# Editing a minibinder against a Paenibacillus polyprenyl synthetase

The target was a polyprenyl synthetase from Paenibacillus, possibly a single domain of it. The site was a mostly helical surface toward the C-terminus, combining basic, aromatic and aliphatic side chains.

Target sequence: MNQLIEPYSDEIVHIFGKASAQLQTLPEELKEQALALLGKCHPLNRKDNEGPNMISYLLPYWVGETLGSPIELCRELAVGNLYGMLSFFLLDDVMDEMRDVRRSLALSTVLNQRFLEAYQWCFSENPQLWGCYNRYLAQWADAMYREEDEPMDPRDPGRLARKAAPVKLCVAALLLQAGQVNKMPHMEKAIDLALAVLQLSDDWADWLEDLPTASCNAFLVLLRENLQLQVGEVMDESMVKRSIYREMALGGLATLASDYADELTAMKEAPASLQIFASTMAESLQFKANEIKDRYDRLLNDGGFSIYLAENG

Starting minibinder: SEELIKLIEKMLDMLEQVDDPDTKKFVEEIRNSKKSPEEKAEEIVDYPKKNLSRDQKGNLYIQFILN

In silico complex, binder last:
Amino acid sequence: MNQLIEPYSDEIVHIFGKASAQLQTLPEELKEQALALLGKCHPLNRKDNEGPNMISYLLPYWVGETLGSPIELCRELAVGNLYGMLSFFLLDDVMDEMRDVRRSLALSTVLNQRFLEAYQWCFSENPQLWGCYNRYLAQWADAMYREEDEPMDPRDPGRLARKAAPVKLCVAALLLQAGQVNKMPHMEKAIDLALAVLQLSDDWADWLEDLPTASCNAFLVLLRENLQLQVGEVMDESMVKRSIYREMALGGLATLASDYADELTAMKEAPASLQIFASTMAESLQFKANEIKDRYDRLLNDGGFSIYLAENG
Amino acid sequence: SEELIKLIEKMLDMLEQVDDPDTKKFVEEIRNSKKSPEEKAEEIVDYPKKNLSRDQKGNLYIQFILN
Repeated sequence: MNQLIEPYSDEIVHIFGKASAQLQTLPEELKEQALALLGKCHPLNRKDNEGPNMISYLLPYWVGETLGSPIELCRELAVGNLYGMLSFFLLDDVMDEMRDVRRSLALSTVLNQRFLEAYQWCFSENPQLWGCYNRYLAQWADAMYREEDEPMDPRDPGRLARKAAPVKLCVAALLLQAGQVNKMPHMEKAIDLALAVLQLSDDWADWLEDLPTASCNAFLVLLRENLQLQVGEVMDESMVKRSIYREMALGGLATLASDYADELTAMKEAPASLQIFASTMAESLQFKANEIKDRYDRLLNDGGFSIYLAENG
Repeated sequence: SEELIKLIEKMLDMLEQVDDPDTKKFVEEIRNSKKSPEEKAEEIVDYPKKNLSRDQKGNLYIQFILN
């Protein structure tokens, strides 16, 4: 992920600095929380913070470079996207944990307004832009409403991408400014493939926490299929770990991620940084699958008892 | 040496969970043997490599990952 961040280090300093300055005008309690949250997301100020959330504020640059967009427009959309990213994080936290609900909803509402104001300043009343926003927001809302009613489908990248659909607003904005709206379906597909890989990667990282809601996790859905579990059969932590090491259960998820990243790489008009973003995450999943296989093979070939005695003797 | 004796007993307990008559016989023979702990450990380490299928070794050694 450093190769996606490092070229934009100056831009990241600029947009986070601008967002921080703008947040100074909030009431004291909101300001303190907003600045803390922004700081936690800052990729240059954290020891191990290089999460894939960079797509939210770097996507305007990745797409804008492909279109020859004015850098000032990319910066304004990136700042707006920082607010949007934080707003949706707060909503996700409330939905997942039901903790600190009043403060999180109040702050999310304020940050969402800042997100929309950035786009209104740049585009005013453009009905095509706001039609796109309505469509992307509806996709997100539908995903939230249906999460418990519809099982996850790891083989549907468009559905996998719905939870992050609002990130595509900057793409619509940049295409409209460039007069290239005809490219919107193609670009939306490219973004959806990258967001699908991101969702698969997140679901692998979160499988243990997601056990109580396994139908919402792509890795656990695939595992349940492979084990041919009947309705009502419980899938506990021990069963999943056995499958990870003995059945190479991560392999199927890693293959799906690689397929989506390869499809995106074949889209020659898609932004190169977006292709690298998706391929890096897919390669990381495959590397982890190989690491698990190697560890299991060493136990069987070198003898687990030999390892046990060496470590405890 | 007392620490090694505890490790040997743990490994023999794990081997007993392999539901296999030849393996159970091996465990009984080692427990009844008057060999040194070092000699027992060497035989215990070698037994799965020489006598268990890949699936049986998987059942045996996965216990180190689950615990």

Binder helices 1, 3 and 4 surrounded target Phe305, and helix 4 continued past target Leu299 toward Tyr245 and Arg246. Below, positions 1 to 67 belong to the binder and those above 200 to the target.

All structures and binding changes were computed by a model, and none was measured. Each mutant was made from, and compared with, the incumbent, the best design so far.

## Asn59 to Asp, Ile65 to Leu

Changing Asn59 to Asp and Ile65 to Leu, both in helix 4, gave a predicted loss. Asp59 replaced a hydrogen bond to target Arg246 with salt bridges to Arg242 and Arg246, while Leu65 added Arg295 and Tyr296 to its packing. Elsewhere, binder Arg54 lost its salt bridge to Asp297, Asp55 its backbone hydrogen bond to Arg246, and Tyr61 its contact with Gly303, which may have outweighed the additions.

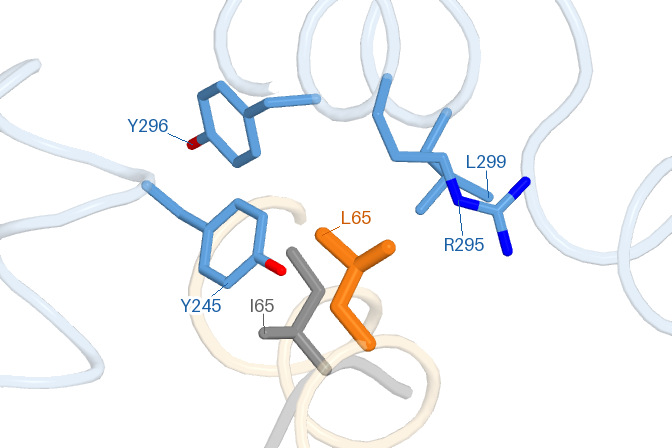
Ile65 to Leu, with the old side chain gray, the new one orange, and target Tyr245, Arg295, Tyr296 and Leu299 blue. Here and below, any dashes link polar atoms that lie close in one sampled model; the discussion ignores those that don't recur across predictions.

## Pro48 to Ile, Asn59 to Lys, Ile62 to Tyr

The mutant combining Pro48 to Ile, Asn59 to Lys and Ile62 to Tyr scored far below the starting design. It could not be placed reliably on the target. Pro48 had rested against target Phe305, and lysine at 59 might be repelled by Arg246, but no single edit could be blamed.

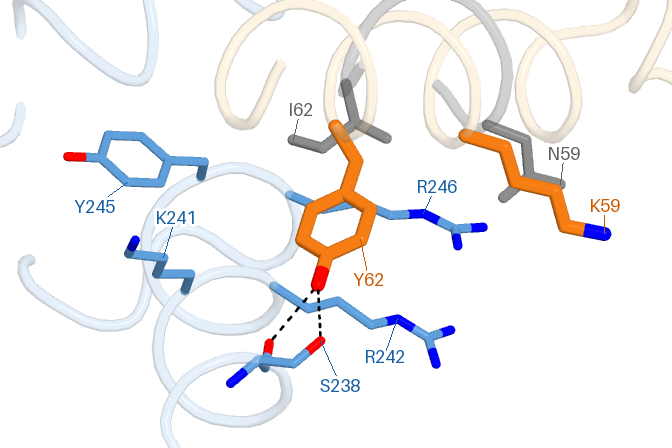
Ile62 to Tyr and Asn59 to Lys, with target Arg242, Tyr245 and Arg246.

## Ile65 to Leu

On its own, Ile65 to Leu came out behind in the prediction. Leucine kept target Tyr245 and Leu299 and added Arg295, but the Asp55 backbone bond to Arg246 and the Tyr61 contact with Gly303 again disappeared. Moving the side chain's branch point may have shifted helix 4 in this background.

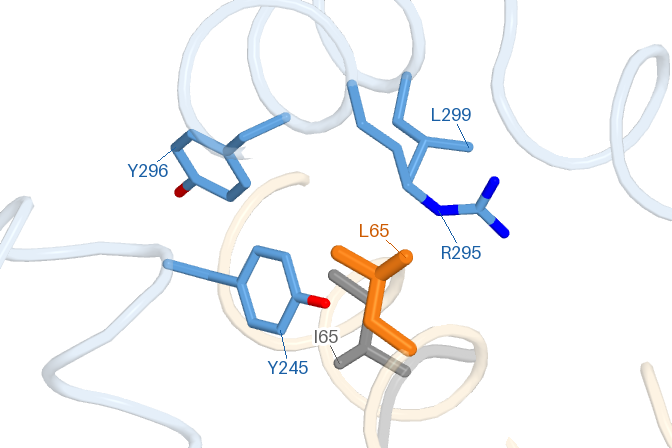
Ile65 to Leu among target Tyr245, Arg295, Tyr296 and Leu299.

## Glu3 to Lys, Lys49 to Glu

Together, Glu3 to Lys and Lys49 to Glu brought a predicted gain, and both were carried forward. In helix 1, Glu3 had lacked a steady partner, whereas Lys3 grazed target Asn312 and Gly313. In helix 3, position 49 went from brushing Asn301 to brushing Leu300, Gly303 and Gly304. Such faint contacts explained little, although new packing of binder Val45 on Leu309 and of Ile62 on Tyr245 and Tyr296 suggested a closer overall fit.

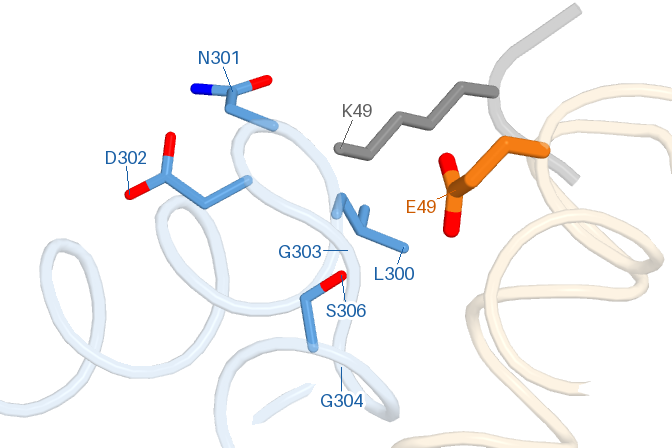
Lys49 to Glu near target Leu300, Asn301, Gly303 and Gly304.

## Tyr61 to Val

A large predicted loss followed from Tyr61 to Val in helix 4. Tyrosine had lain across target Leu299, Gly303, Gly304 and Phe305. Valine picked up Tyr296 and Leu300 but no longer reached Gly304 or Phe305. Glycines leave the backbone exposed, and a flat ring probably covered it better than a short, branched side chain.

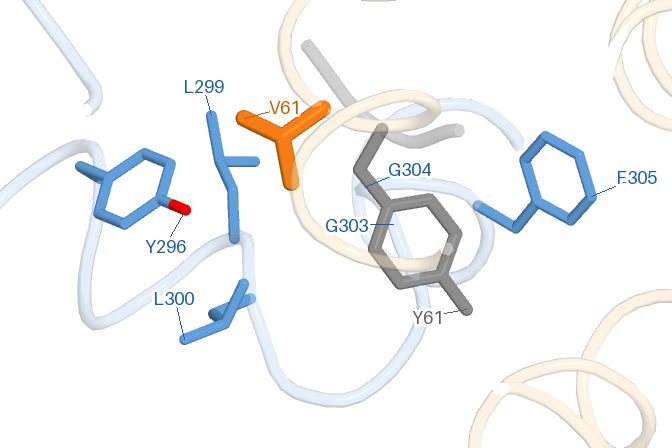
Tyr61 to Val, with target Tyr296, Leu299, Gly303, Gly304 and Phe305.

## Ile62 to Tyr

Ile62 to Tyr scored above the incumbent and was kept. This helix 4 position retained target Tyr245, Arg246 and Tyr296 and added Arg242. An aromatic ring can pack against both tyrosines and the flat ends of arginines, while its hydroxyl tolerates polar surroundings, which plausibly suited this patch. The same edit had appeared in the earlier triple mutant, whose loss had been a poor guide to it.

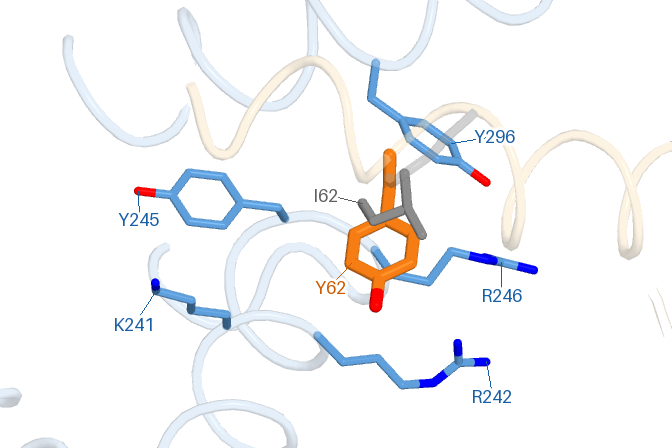
Ile62 to Tyr beside target Arg242, Tyr245, Arg246 and Tyr296.

## Met14 to Trp, Val45 to Trp, Tyr62 to Gln

With Met14 to Trp, Val45 to Trp and Tyr62 to Gln, the mutant came out far behind in the prediction. Positions 14 and 45, in helices 1 and 3, both let go of target Phe305, leaving Trp14 on Tyr308 and Trp45 on Ser306. Gln62 held only Tyr245. Excess bulk around Phe305 and the missing ring at 62 could each have contributed.

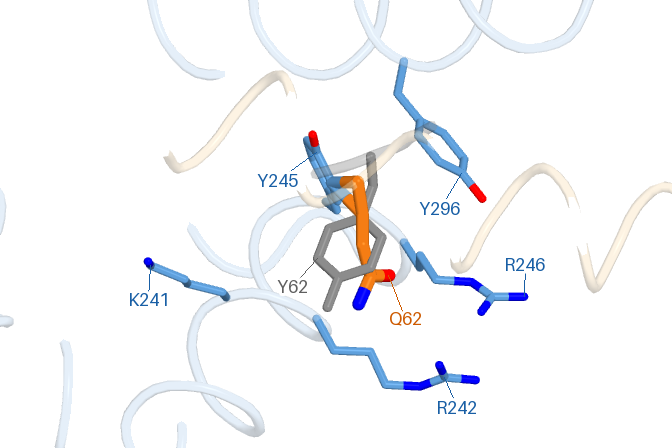
Tyr62 to Gln, with target Arg242, Tyr245, Arg246 and Tyr296.

## Lys3 to Ser, Glu49 to Tyr, Tyr61 to Ile

Lys3 to Ser, Glu49 to Tyr and Tyr61 to Ile produced a large predicted loss, with no dependable binding arrangement. In the incumbent, Lys3 hydrogen-bonded to the backbone of target Asn312, Glu49 lay against Gly303, and Tyr61 covered Gly303, Gly304 and their neighbours. The result echoed valine at 61, though the edits could not be separated.

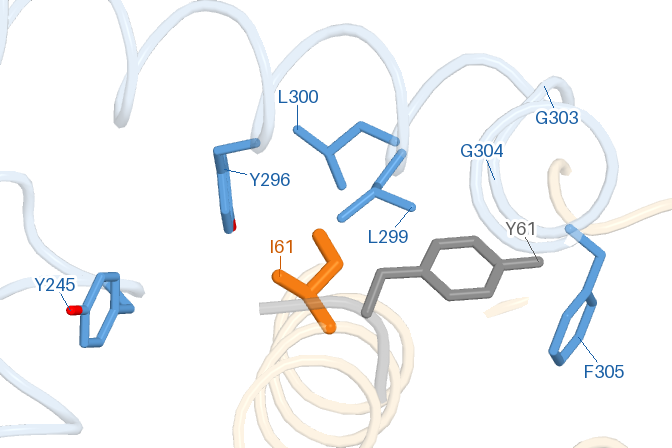
Tyr61 to Ile near target Leu299, Leu300, Gly303, Gly304 and Phe305.

## Asn59 to Asp

Asn59 to Asp alone scored about level with the incumbent and was not adopted. Hydrogen bonds to target Arg242 and Arg246 became salt bridges to the same residues. The added attraction may have been offset by the cost of stripping water from a charged group.

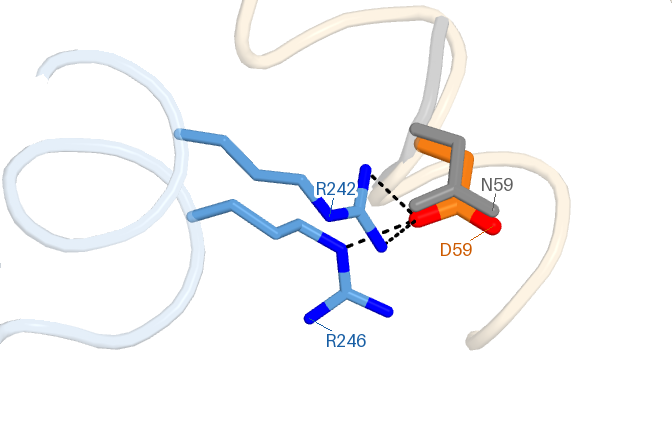
Asn59 to Asp, with target Arg242 and Arg246.

## Tyr61 to Leu, Leu66 to Val

Pairing Tyr61 to Leu with Leu66 to Val put the mutant far behind in the prediction. Its position on the target was uncertain, so new contacts could not be read. Leu66 had packed against target Lys241 and Tyr245, and shortening it may have mattered, but removing the ring at 61 was again a suspect.

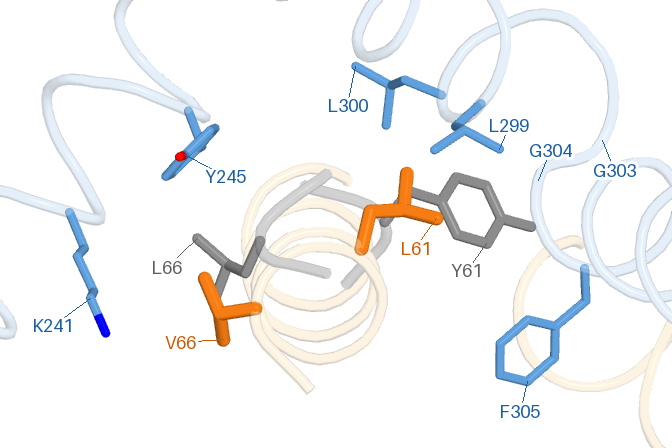
Tyr61 to Leu and Leu66 to Val, with target Lys241, Tyr245, Leu299 and Phe305.

## Lys10 to Glu, Ile65 to Leu, Leu66 to Ala

The combination of Lys10 to Glu, Ile65 to Leu and Leu66 to Ala came out ahead in the prediction and became the incumbent. In helix 1, Glu10 hydrogen-bonded to target Tyr308, where lysine had only packed. Ala66 kept Lys241 and Tyr245 and added a backbone hydrogen bond to Lys241, perhaps because a smaller side chain let the helix end approach. Leu65 kept isoleucine's partners. Since it had scored below isoleucine in the starting design, it may have been merely tolerated here, and no edit could take sole credit.

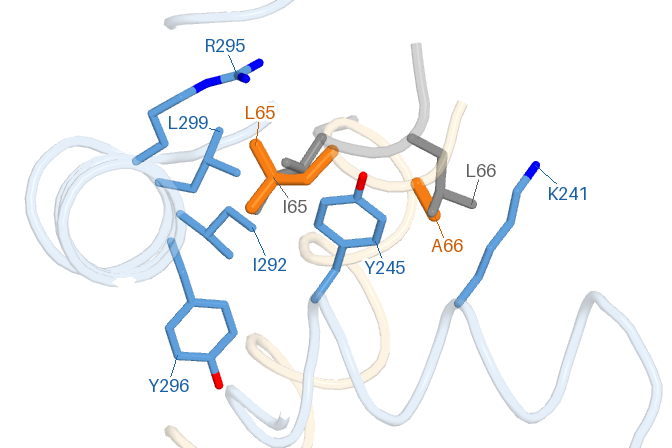
Ile65 to Leu and Leu66 to Ala beside target Lys241, Tyr245, Arg295, Tyr296 and Leu299.

## Leu15 to Phe

In helix 1, Leu15 to Phe gave a predicted loss. Phenylalanine still touched target Phe305, but binder Met14 lost that residue, Val45 lost Leu309 and Tyr61 lost Gly303. The larger ring probably crowded the pocket around Phe305.

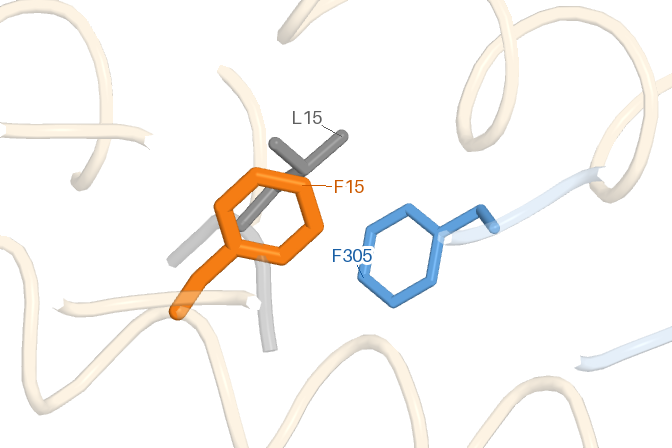
Leu15 to Phe next to target Phe305.

## Glu49 to Leu

The Glu49 to Leu mutant scored far below the incumbent. Glutamate had rested on target Gly303, whereas leucine found no lasting contact. Binder Tyr61 also left Gly303, Val45 left Leu309, and Met14 moved from Phe305 to Tyr308. A hydrophobic residue apparently offered nothing at this edge and unsettled the packing further in.

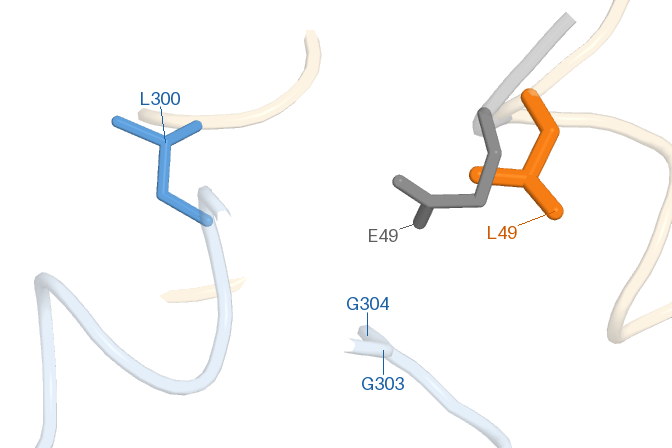
Glu49 to Leu near target Leu300, Gly303 and Gly304.

## Leu15 to Gln, Asn59 to Leu, Tyr61 to Trp

Leu15 to Gln, Asn59 to Leu and Tyr61 to Trp together caused a large predicted loss, and no trustworthy complex emerged. The edits put a polar group where leucine had met target Phe305, removed the side chain that bonded to Arg242 and Arg246, and enlarged the ring at 61. Any of these could have been responsible.

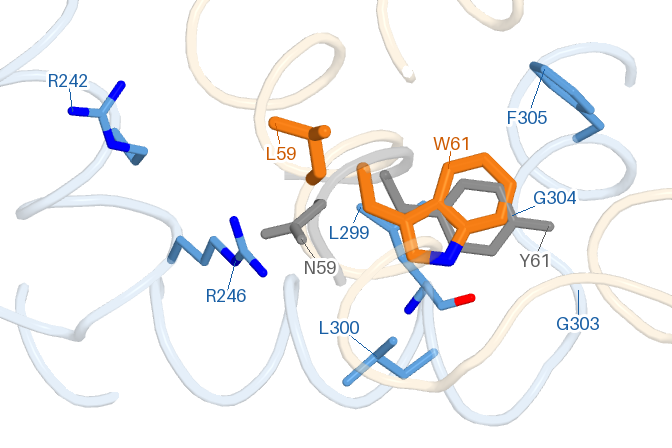
Tyr61 to Trp and Asn59 to Leu, with target Arg242, Arg246, Gly303 and Phe305.

## Leu60 to Met

Leu60 to Met, in helix 4, came out far behind in the prediction. Methionine still met target Phe305, but binder Glu49 and Tyr61 both lost Gly303, and Ala66 lost its backbone bond to Lys241. The longer, unbranched chain may have reseated the helix, though the contacts only partly explained so large an effect.

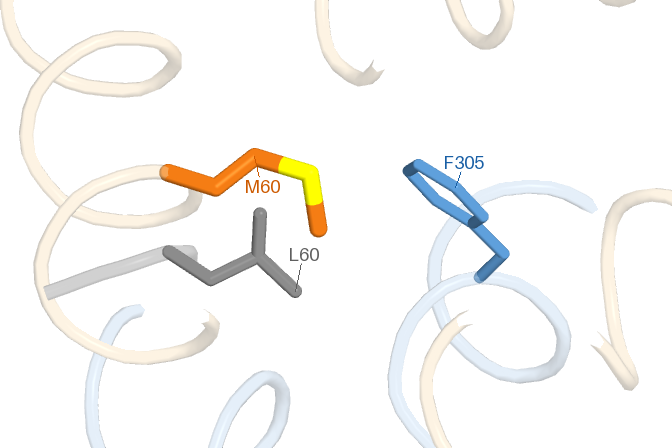
Leu60 to Met beside target Phe305.

## Tyr62 to Lys

Changing Tyr62 to Lys led to a large predicted loss. Lysine kept target Arg246 but gave up Arg242, Tyr245 and Tyr296, and the hydrogen bonds from binder Asn59 to Arg242 and Ala66 to Lys241 vanished. Lost ring packing and a positive charge beside basic residues were both likely costs.

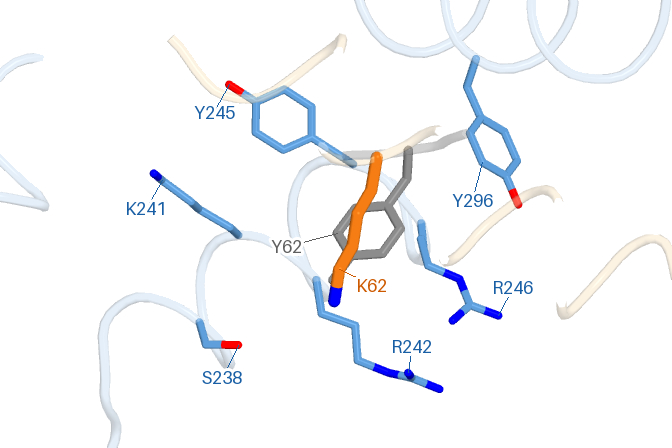
Tyr62 to Lys among target Lys241, Arg242, Tyr245, Arg246 and Tyr296.

## Leu65 to Phe

Leu65 to Phe scored below the incumbent. The ring retained target Tyr245, Arg295 and Leu299 but lost Tyr296, suggesting that an aliphatic side chain fitted this recess better. A new hydrogen bond from binder Arg54 to Asn301 did not compensate.

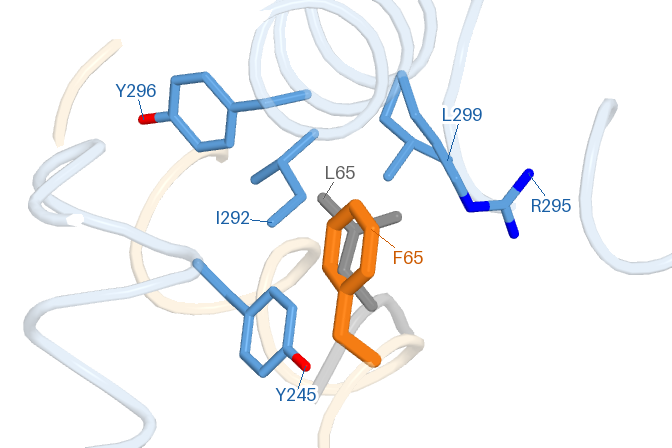
Leu65 to Phe, with target Tyr245, Ile292, Arg295, Tyr296 and Leu299.

## The final design

The best design came from the Lys10 to Glu, Ile65 to Leu and Leu66 to Ala mutant, which inherited Glu3 to Lys, Lys49 to Glu and Ile62 to Tyr. It scored far above the start, and its interface was predicted with confidence.

Final sequence: SEKLIKLIEEMLDMLEQVDDPDTKKFVEEIRNSKKSPEEKAEEIVDYPEKNLSRDQKGNLYYQFLAN

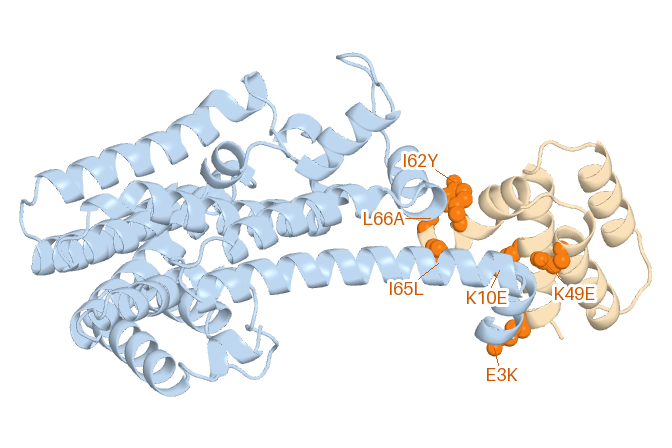
The final complex, with the target pale blue, the binder pale orange and side chains that differ from the start as orange spheres.

## What this target wants from a binder

The predictions favored a snug hydrophobic pocket around target Phe305, built from binder Met11, Met14, Leu15, Ile44, Val45, Pro48, Leu60 and Phe64. They also favored tyrosine at 61, over target Gly303 and Gly304, and at 62, against the target's arginines and tyrosines. Every mutant that replaced either tyrosine fell far behind, and several other predicted losses coincided with Tyr61 slipping off Gly303.

Around this core, the predictions preferred glutamate at 49 and an aliphatic residue at 65, and accepted either asparagine or aspartate at 59. Lys3, Glu10 and Ala66 were favored only as parts of combinations. The changes to avoid, on this computed evidence, were extra bulk or altered shape around Phe305, a small aliphatic residue at 61, lysine at 62, leucine at 49 and phenylalanine at 65.